A minibinder against a Moraxella DUF2147 domain

The surface covered by the binder was built from several strands, their connecting loops and a short helix. It mixed nonpolar side chains with lysines and a few other charged groups. The target was a DUF2147 domain-containing protein from Moraxella, possibly just one domain of it, and the binder was a miniprotein of 88 residues. All structures and outcomes here were computed, and none was tested by experiment.

Target sequence: MKFATKLMAIGAGVLLSASAMAADPIVGKWKMTEKGEAKAIITISQSGDKFVGVMTKGLTEKAKKTEGRTILTDIQSQGGGKYKGKGEHPTLRIKGTVNITVSGNNLTIKSITGTQTGVRQ

Starting binder: EEEEDAGVSFLFDDVEENELNIINNIAKIIVLQYANDGDFDDLEIDSKDPIAKKVKKEGKKAKKKAKNKKEFKKAFKQALKKLKKELQ

This is the structural model for those sequences.
Amino acid sequence: MKFATKLMAIGAGVLLSASAMAADPIVGKWKMTEKGEAKAIITISQSGDKFVGVMTKGLTEKAKKTEGRTILTDIQSQGGGKYKGKGEHPTLRIKGTVNITVSGNNLTIKSITGTQTGVRQ
Amino acid sequence: EEEEDAGVSFLFDDVEENELNIINNIAKIIVLQYANDGDFDDLEIDSKDPIAKKVKKEGKKAKKKAKNKKEFKKAFKQALKKLKKELQ
């Protein structure tokens, strides 16, 4: 079974690549809270070598109006569960730096207006 | 110290698109950035939005004149009053 073992090692390499893309700690759905209020569920996915975040569900009146909007772009891993990229507000037509930390089922975004926290869904 | 609320979540909240709301919300974000970091260069403005550019330009002028946070807020607030008057 040495051939099958070597093929499994090649498959493990491929599986590792797929796991890195699918299992990156930042990827998934996150229920976001700001100032003690649940605001939104965002979905973060991989786009090439970077990550993007979309508002997939608004939990407040103001957030519901932004459903479907891309709010995080150019998110890049910095290592150690840390990420850096841009937050966008299309109505105000501004972008600002966001720093993101992921630890287990917890996500923290430090944006230009403060800190938001998320729990993996 | 209670006036550092931006009034809008940058990432999550929609904002009605009118000139006054744009001015007020960008200004609150600039004041918050200044208070946290001493500048607001991280705030990127779409080059096609003349109102947002004017607000940031007035922020930069106020930053040059101000020696502290209080002076910045006062100078910036006065500059924004003039801008709002010119637009109405």

At the start, the binder laid a loop across the target, with F10, L11 and F12 in contact with both strands and loops. Its first helix rested on target L92, I94, I112 and T113, and a second loop ran beside target R93 to K95. Each trial altered the best design so far and was judged against it.

The first trial made L11H/L32A. Binder L11 had lain against target L72, G87, I109 and S111, and binder L32 against T113. The variant's predicted hold on the target was weaker. The pose shifted, the histidine met target H89 instead, and the alanine only grazed the surface. A polar ring probably suited the leucine's largely nonpolar site poorly, although either substitution could have contributed.

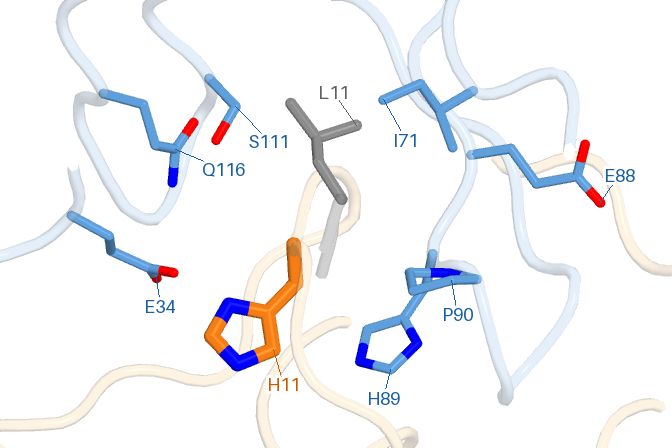
L11H near target E34, H89 and S111, with the old side chain gray, the new one orange and target residues blue. Throughout, dashed lines are the polar contacts of just the one model drawn; only those that persist from model to model count as bonds in the text.

Next came D14P/D42E. Binder D14 had touched target K65 and T66 and hydrogen-bonded to K62 and T91, while binder D42 only brushed K95 to T97. This binder was expected to bind more avidly, and both substitutions were kept. The proline rested on target K62, T66, P90 and T91, and E42 gained hydrogen bonds to K86 and T97. Proline may have stiffened the loop while the longer glutamate reached new partners, but their shares could not be separated.

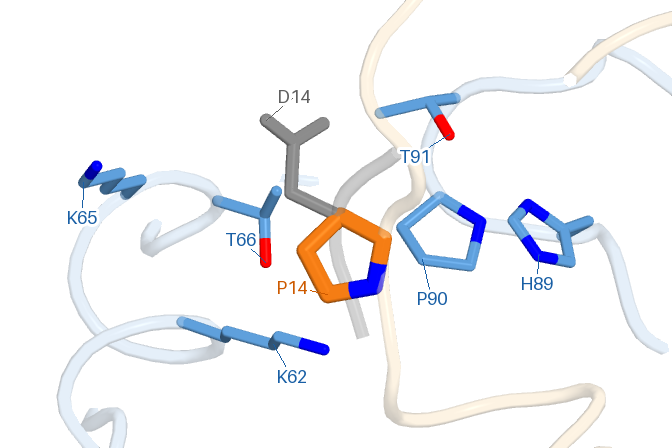
D14P among target K62, T66, P90 and T91.

In D5V/V8I, binder D5 had no lasting target contact and binder V8 had leaned on target T113. The model suggested lower affinity. V5 found no partner either, and I8 only skimmed target H89 and T113. Looser packing or the lost negative charge may have been responsible.

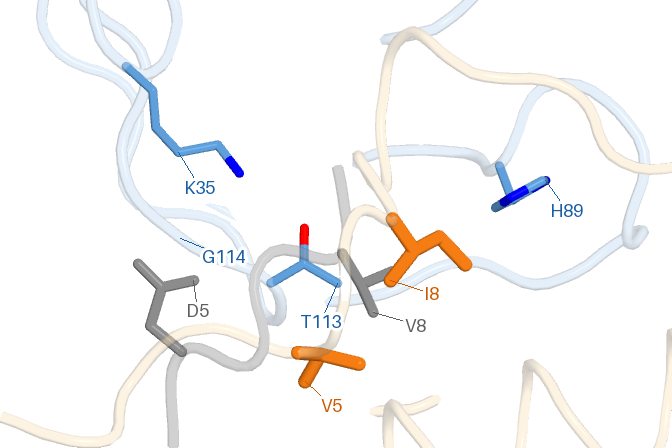
D5V/V8I near target K35, H89 and T113.

E44R replaced a binder glutamate that formed a salt bridge with target K86 and a backbone hydrogen bond with K95. The substitution compromised predicted affinity. The arginine kept neither bond and scarcely reached target K95 and G96. A positive side chain was probably unwelcome beside these lysines.

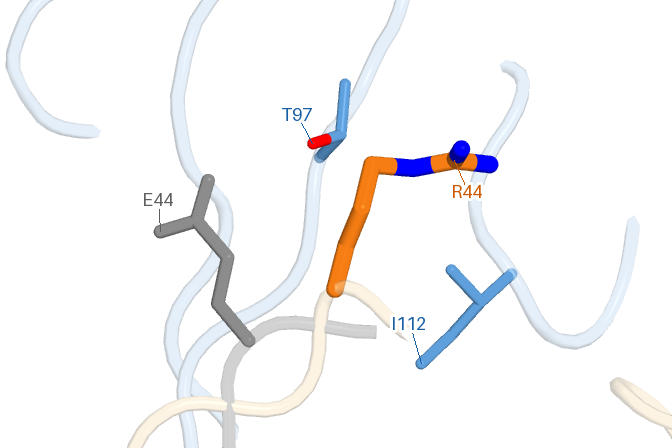
E44R near target T97 and I112, with the old binder overlaid on the new pose.

L43H/E44F changed the same glutamate along with binder L43, which had rested on target I94. The modelled hold on the target weakened. F44 took over the contact with I94, H43 just grazed target K86, and the salt bridge and backbone bond disappeared. Aromatic packing apparently could not replace what the original pair supplied.

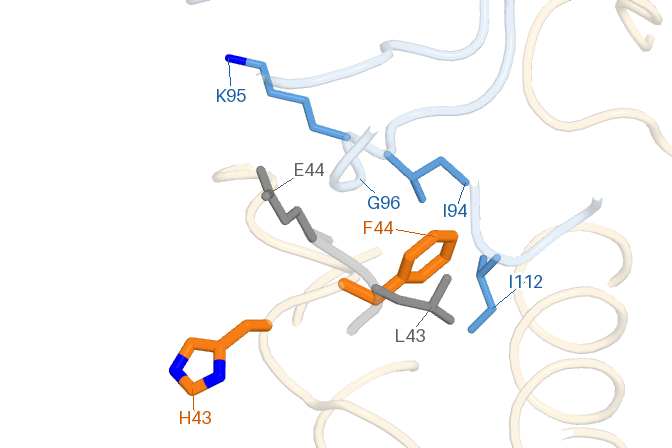
L43H/E44F near target I94, K95 and G96, with the old binder overlaid on the new pose.

E42L/I45T altered binder E42, hydrogen-bonded to target K86 and T97, and binder I45, which lightly touched R93 and I94. The variant was predicted to bind less avidly than the best design so far. L42 lost those bonds, while T45 stayed as peripheral as the isoleucine. The likelier cause was position 42, since a leucine side chain cannot hydrogen-bond.

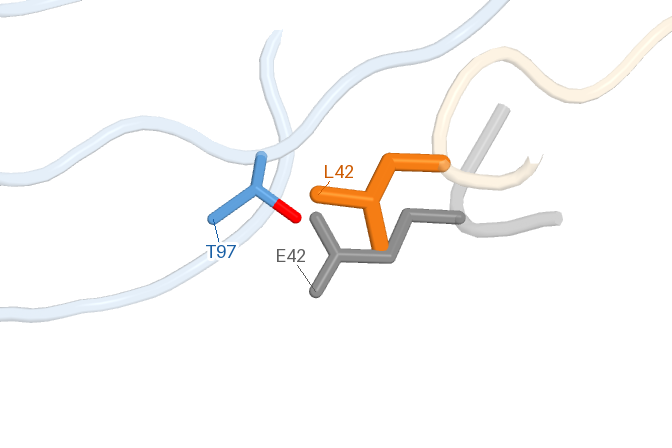
E42L beside target T97.

E4D/D13E followed. Binder E4 had no steady partner, whereas binder D13 made a salt bridge with target K39 and a backbone hydrogen bond to H89, close to the like-charged E34. The model put affinity higher than before, and the pair was carried forward. E13 kept the salt bridge, added a hydrogen bond to target T60 and lay along K39, K62 and A63. As D4 remained unengaged, the extra reach at position 13 was the more plausible cause.

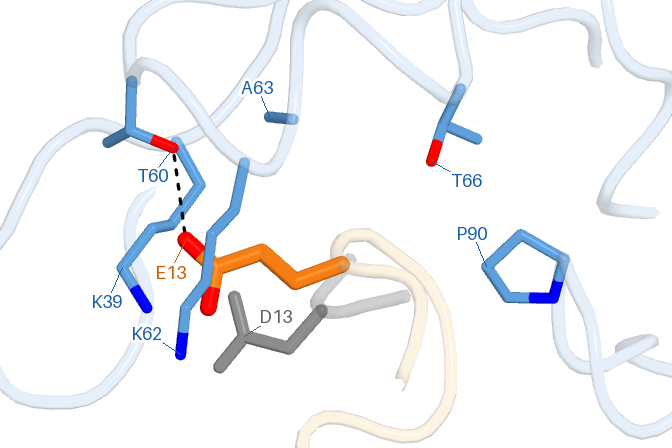
D13E among target K39, T60, K62 and A63.

In G7T/L32A, binder G7 had made no regular contact, and binder L32 had covered target I112 and T113. The pair reduced computed affinity. T7 gained nothing, A32 reached only T113, and binder I29 came away from target I112. The smaller side chain may have loosened the helix's seating, or threonine may have restricted a flexible loop.

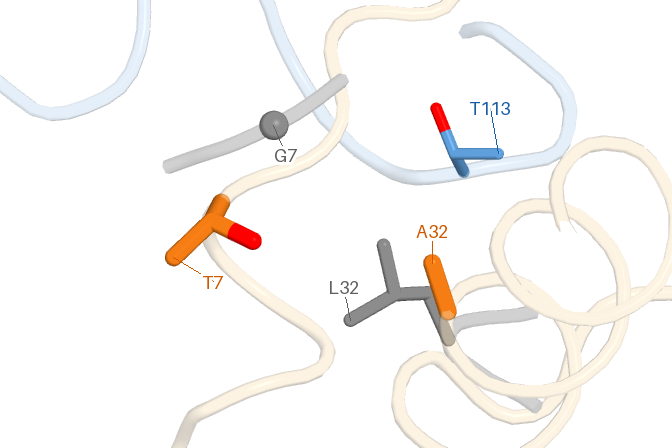
G7T/L32A near target T113, with the old binder overlaid on the new pose.

E13Y/L32V replaced the binder glutamate bonded to target K39 and T60, together with the leucine on target I112 and T113. The predicted hold was far weaker. The model could not place this binder with confidence, so no new contacts could be read. Exchanging a salt bridge for a bulky neutral ring was a possible cause, though unproven.

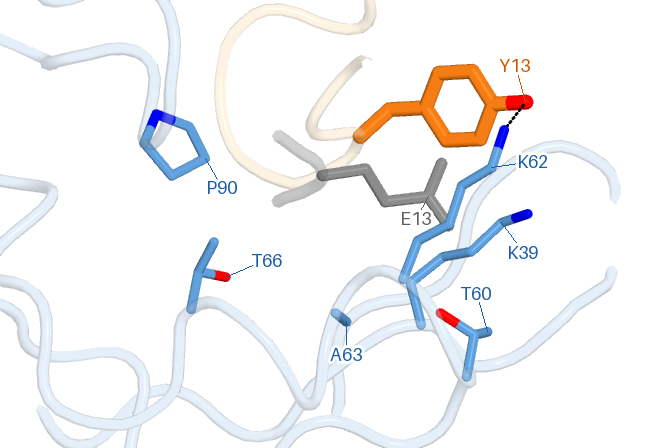
E13Y in an uncertain pose near target K39, T60 and K62.

V8I/E17L changed binder V8, on target T113, and binder E17, on target T91. The resulting binder was expected to bind more avidly and became the best design so far. Both new residues kept the same partners, so the contacts did little to explain the gain. V8I had also been part of a losing pair, which hinted that the nonpolar leucine, or the combination, mattered.

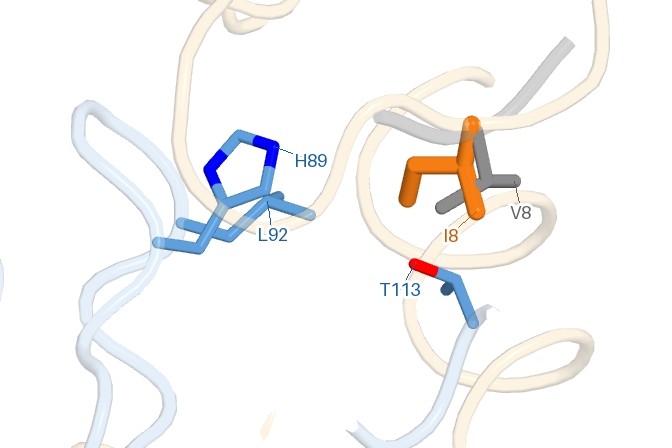
V8I near target H89, L92 and T113.

I8V/L17V then shortened both of these binder side chains, which lay on target T113 and T91 respectively. The model suggested that affinity fell. The valines touched the same residues, perhaps covering them less fully than the larger side chains had.

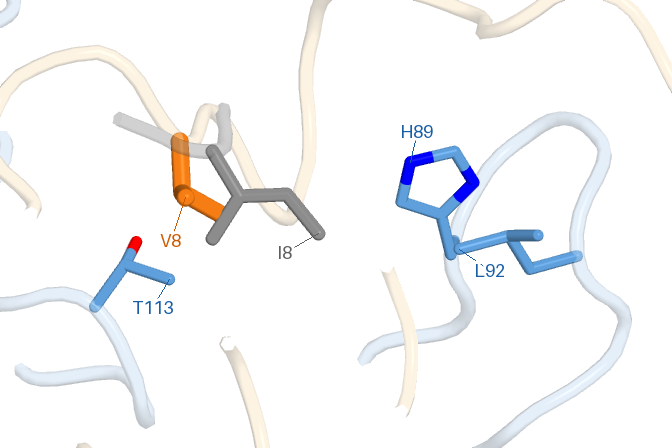
I8V near target H89, L92 and T113.

D46G removed a binder side chain that by then only brushed target L92 and R93. The substitution largely spared predicted affinity but was not adopted. Glycine made no lasting contact, suggesting that the aspartate had contributed little.

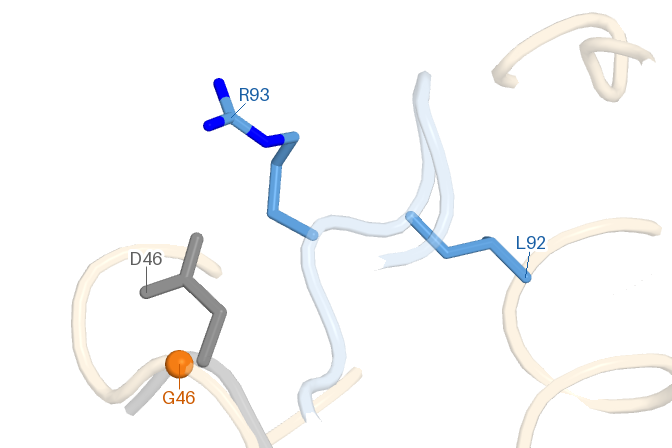
D46G beside target L92 and R93.

E13V, made alone, replaced the binder glutamate that bonded to target K39 and T60 and lay against K62 and A63. The computed hold on the target was weaker. Valine still touched K39 and made a backbone hydrogen bond to target H89, but the salt bridge and the bond to T60 were gone. This supported the inference that the site favored both length and negative charge.

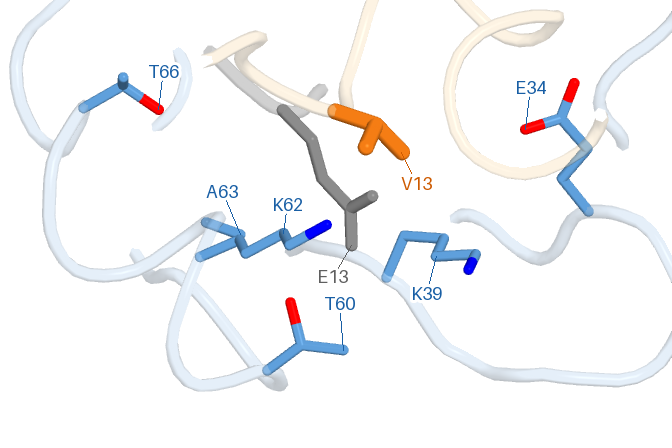
E13V near target K39, T60, K62 and A63.

In S9Y/L11Y, binder S9 had hydrogen-bonded to target E34, and binder L11 had nestled against L72, G87 and I109. The variant was expected to bind far less avidly. The loop rearranged: Y9 moved to target H89 and the region around I112, Y11 turned to E34, and binder F10 took over L72 and I109. The tyrosines were probably too large for the original arrangement, and the new contacts did not compensate.

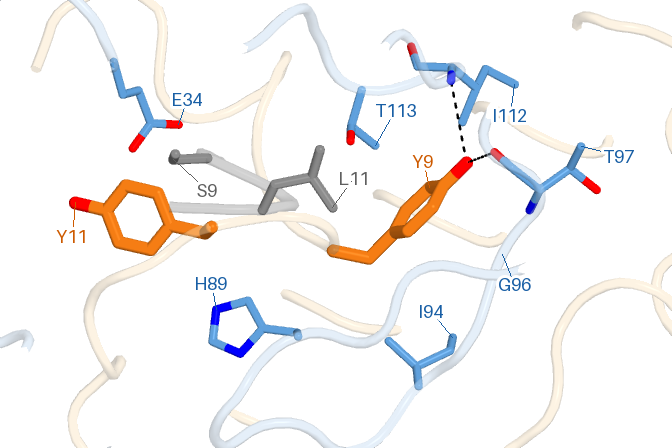
S9Y/L11Y near target E34, H89 and I112, with the old binder overlaid on the new pose.

I26T changed a residue in the binder's first helix that rested on target L92 and I94. The model indicated higher affinity, and the substitution was retained. The smaller, more polar threonine touched only I94. Nothing in the contacts accounted for the improvement.

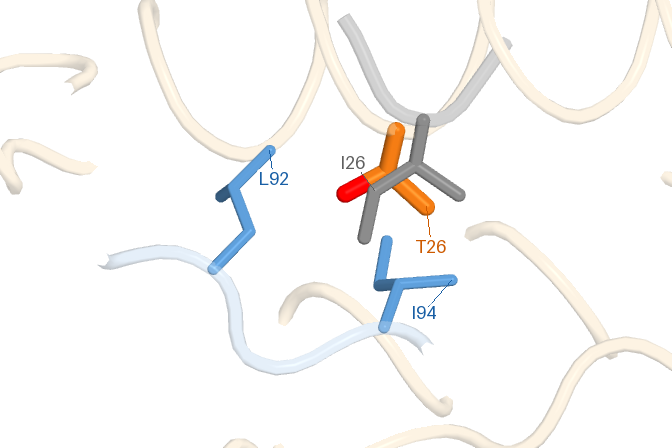
I26T beside target L92 and I94.

E1M/E44F altered binder E1, which had no settled contact, and binder E44, which now lay on target K95 and paired with its backbone. The substitutions severely compromised predicted affinity. Yet F44 preserved both interactions and M1 remained free, so the contacts left the size of the loss unexplained. Every replacement tried at position 44 had removed negative charge near target lysines, a possible common cause.

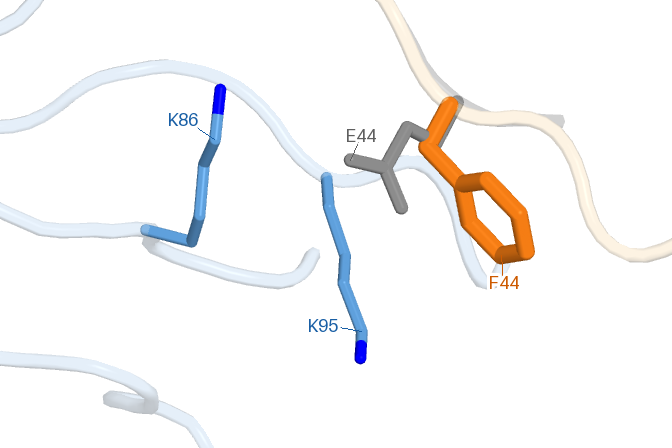
E44F beside target K86 and K95.

F10Y/L11Y changed binder F10, which contacted target G87, H89, I112 and T113, and binder L11 in its site at L72, G87 and I109. The modelled hold was weaker. Y10 retained only H89 and T113. Y11 hydrogen-bonded to target S111 and met new neighbors, including V98 and Q116, but left L72 and I109. Hydroxyl-bearing rings seemed to fit these sites less well than the purely nonpolar originals.

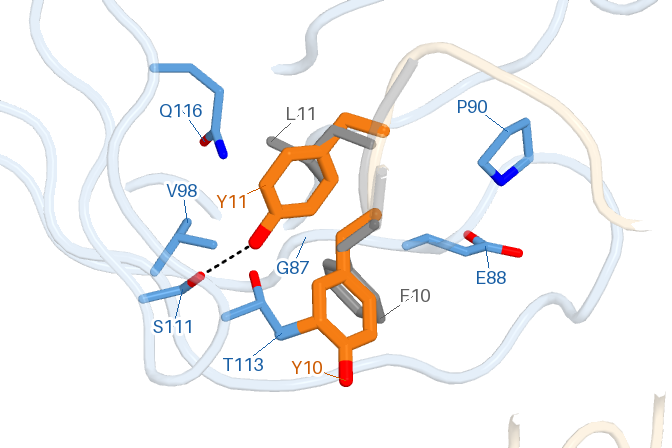
F10Y/L11Y near target G87, V98, S111 and T113.

In V15H/I22Y, binder V15 had packed against target H89 and L92 with a backbone hydrogen bond to T91, and binder I22 had just reached L92. This binder was predicted to bind much less avidly. H15 gained a hydrogen bond to target H89 but left L92, whose backbone now bonded to Y22. Meanwhile, binder P14 lost target T66 and binder E13 lost its backbone bond to H89. The larger rings may have disturbed the loop's fit.

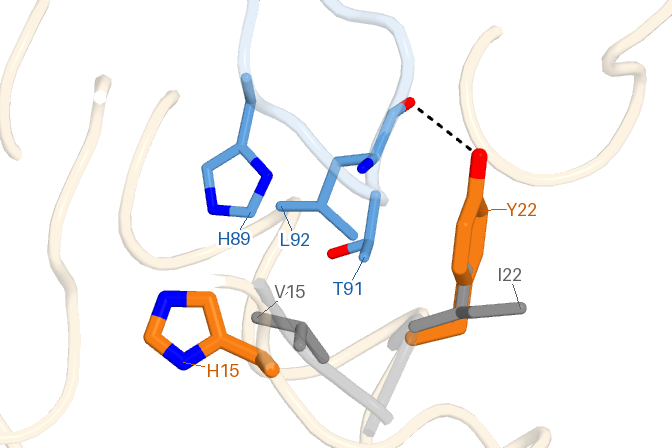
V15H/I22Y around target H89, T91 and L92.

L11N/N25K replaced the binder leucine against target L72, G87 and I109, and a binder asparagine at the edge of target L92. The model left affinity far lower than before. K25 settled on L92, but N11 abandoned the leucine's site and only grazed target E34, which binder S9 and F12 no longer engaged. Losing a nonpolar anchor was the likeliest explanation.

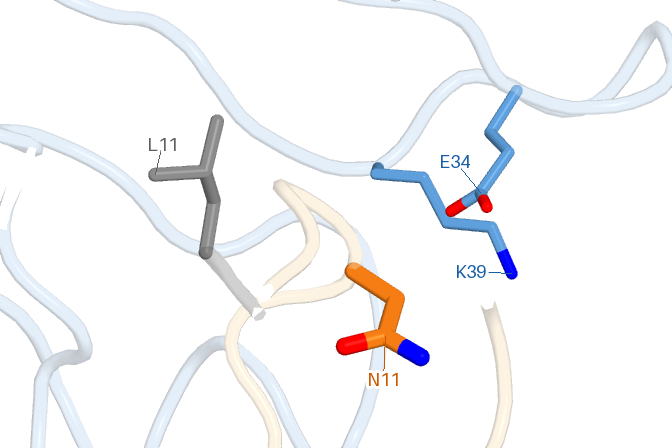
L11N near target E34 and K39, with the old binder overlaid on the new pose.

The best design overall carried E4D/V8I/D13E/D14P/E17L/I26T/D42E. It was predicted to bind far better than the starting binder, with a confidently modelled interface.

Final binder: EEEDDAGISFLFEPVELNELNIINNTAKIIVLQYANDGDFDELEIDSKDPIAKKVKKEGKKAKKKAKNKKEFKKAFKQALKKLKKELQ

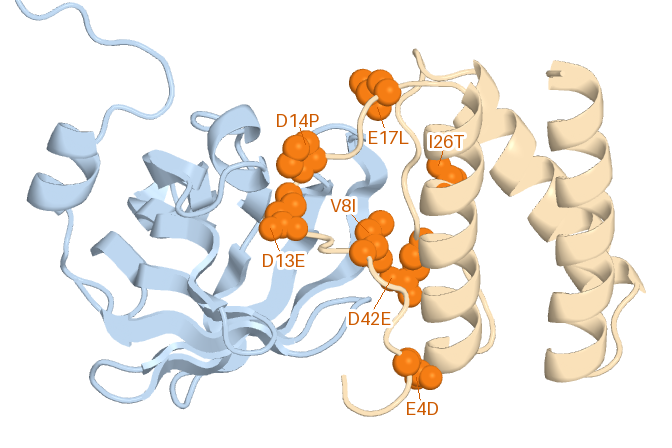
The final complex, with the target pale blue, the binder pale orange and the side chains changed from the start as orange spheres.

The predictions favored a nonpolar core in the binder's first loop: F10 against target H89 and I112, L11 against L72 and I109, and F12, never varied, against M32, M55 and I71. Around it they favored a small hydrogen-bonding residue at binder position 9 for target E34, glutamate at 13 for K39 and T60, proline at 14, compact valine at 15, and larger aliphatic residues at 8 and 17. In the helix, threonine was preferred to isoleucine at 26, with leucine retained at 32. The second loop fared best with glutamates at 42 and 44 flanking a leucine on target I94, while position 46 tolerated glycine.

The predictions disfavored polar or aromatic replacements at binder position 11, bulky rings at 9 and 15, and loss of the acids at 13, 42 and 44. Most of these preferences came from paired substitutions, so the firmest evidence concerned E13, T26 and E44, whose positions were tested alone. New hydrogen bonds did not rescue variants that disturbed the loop's existing fit.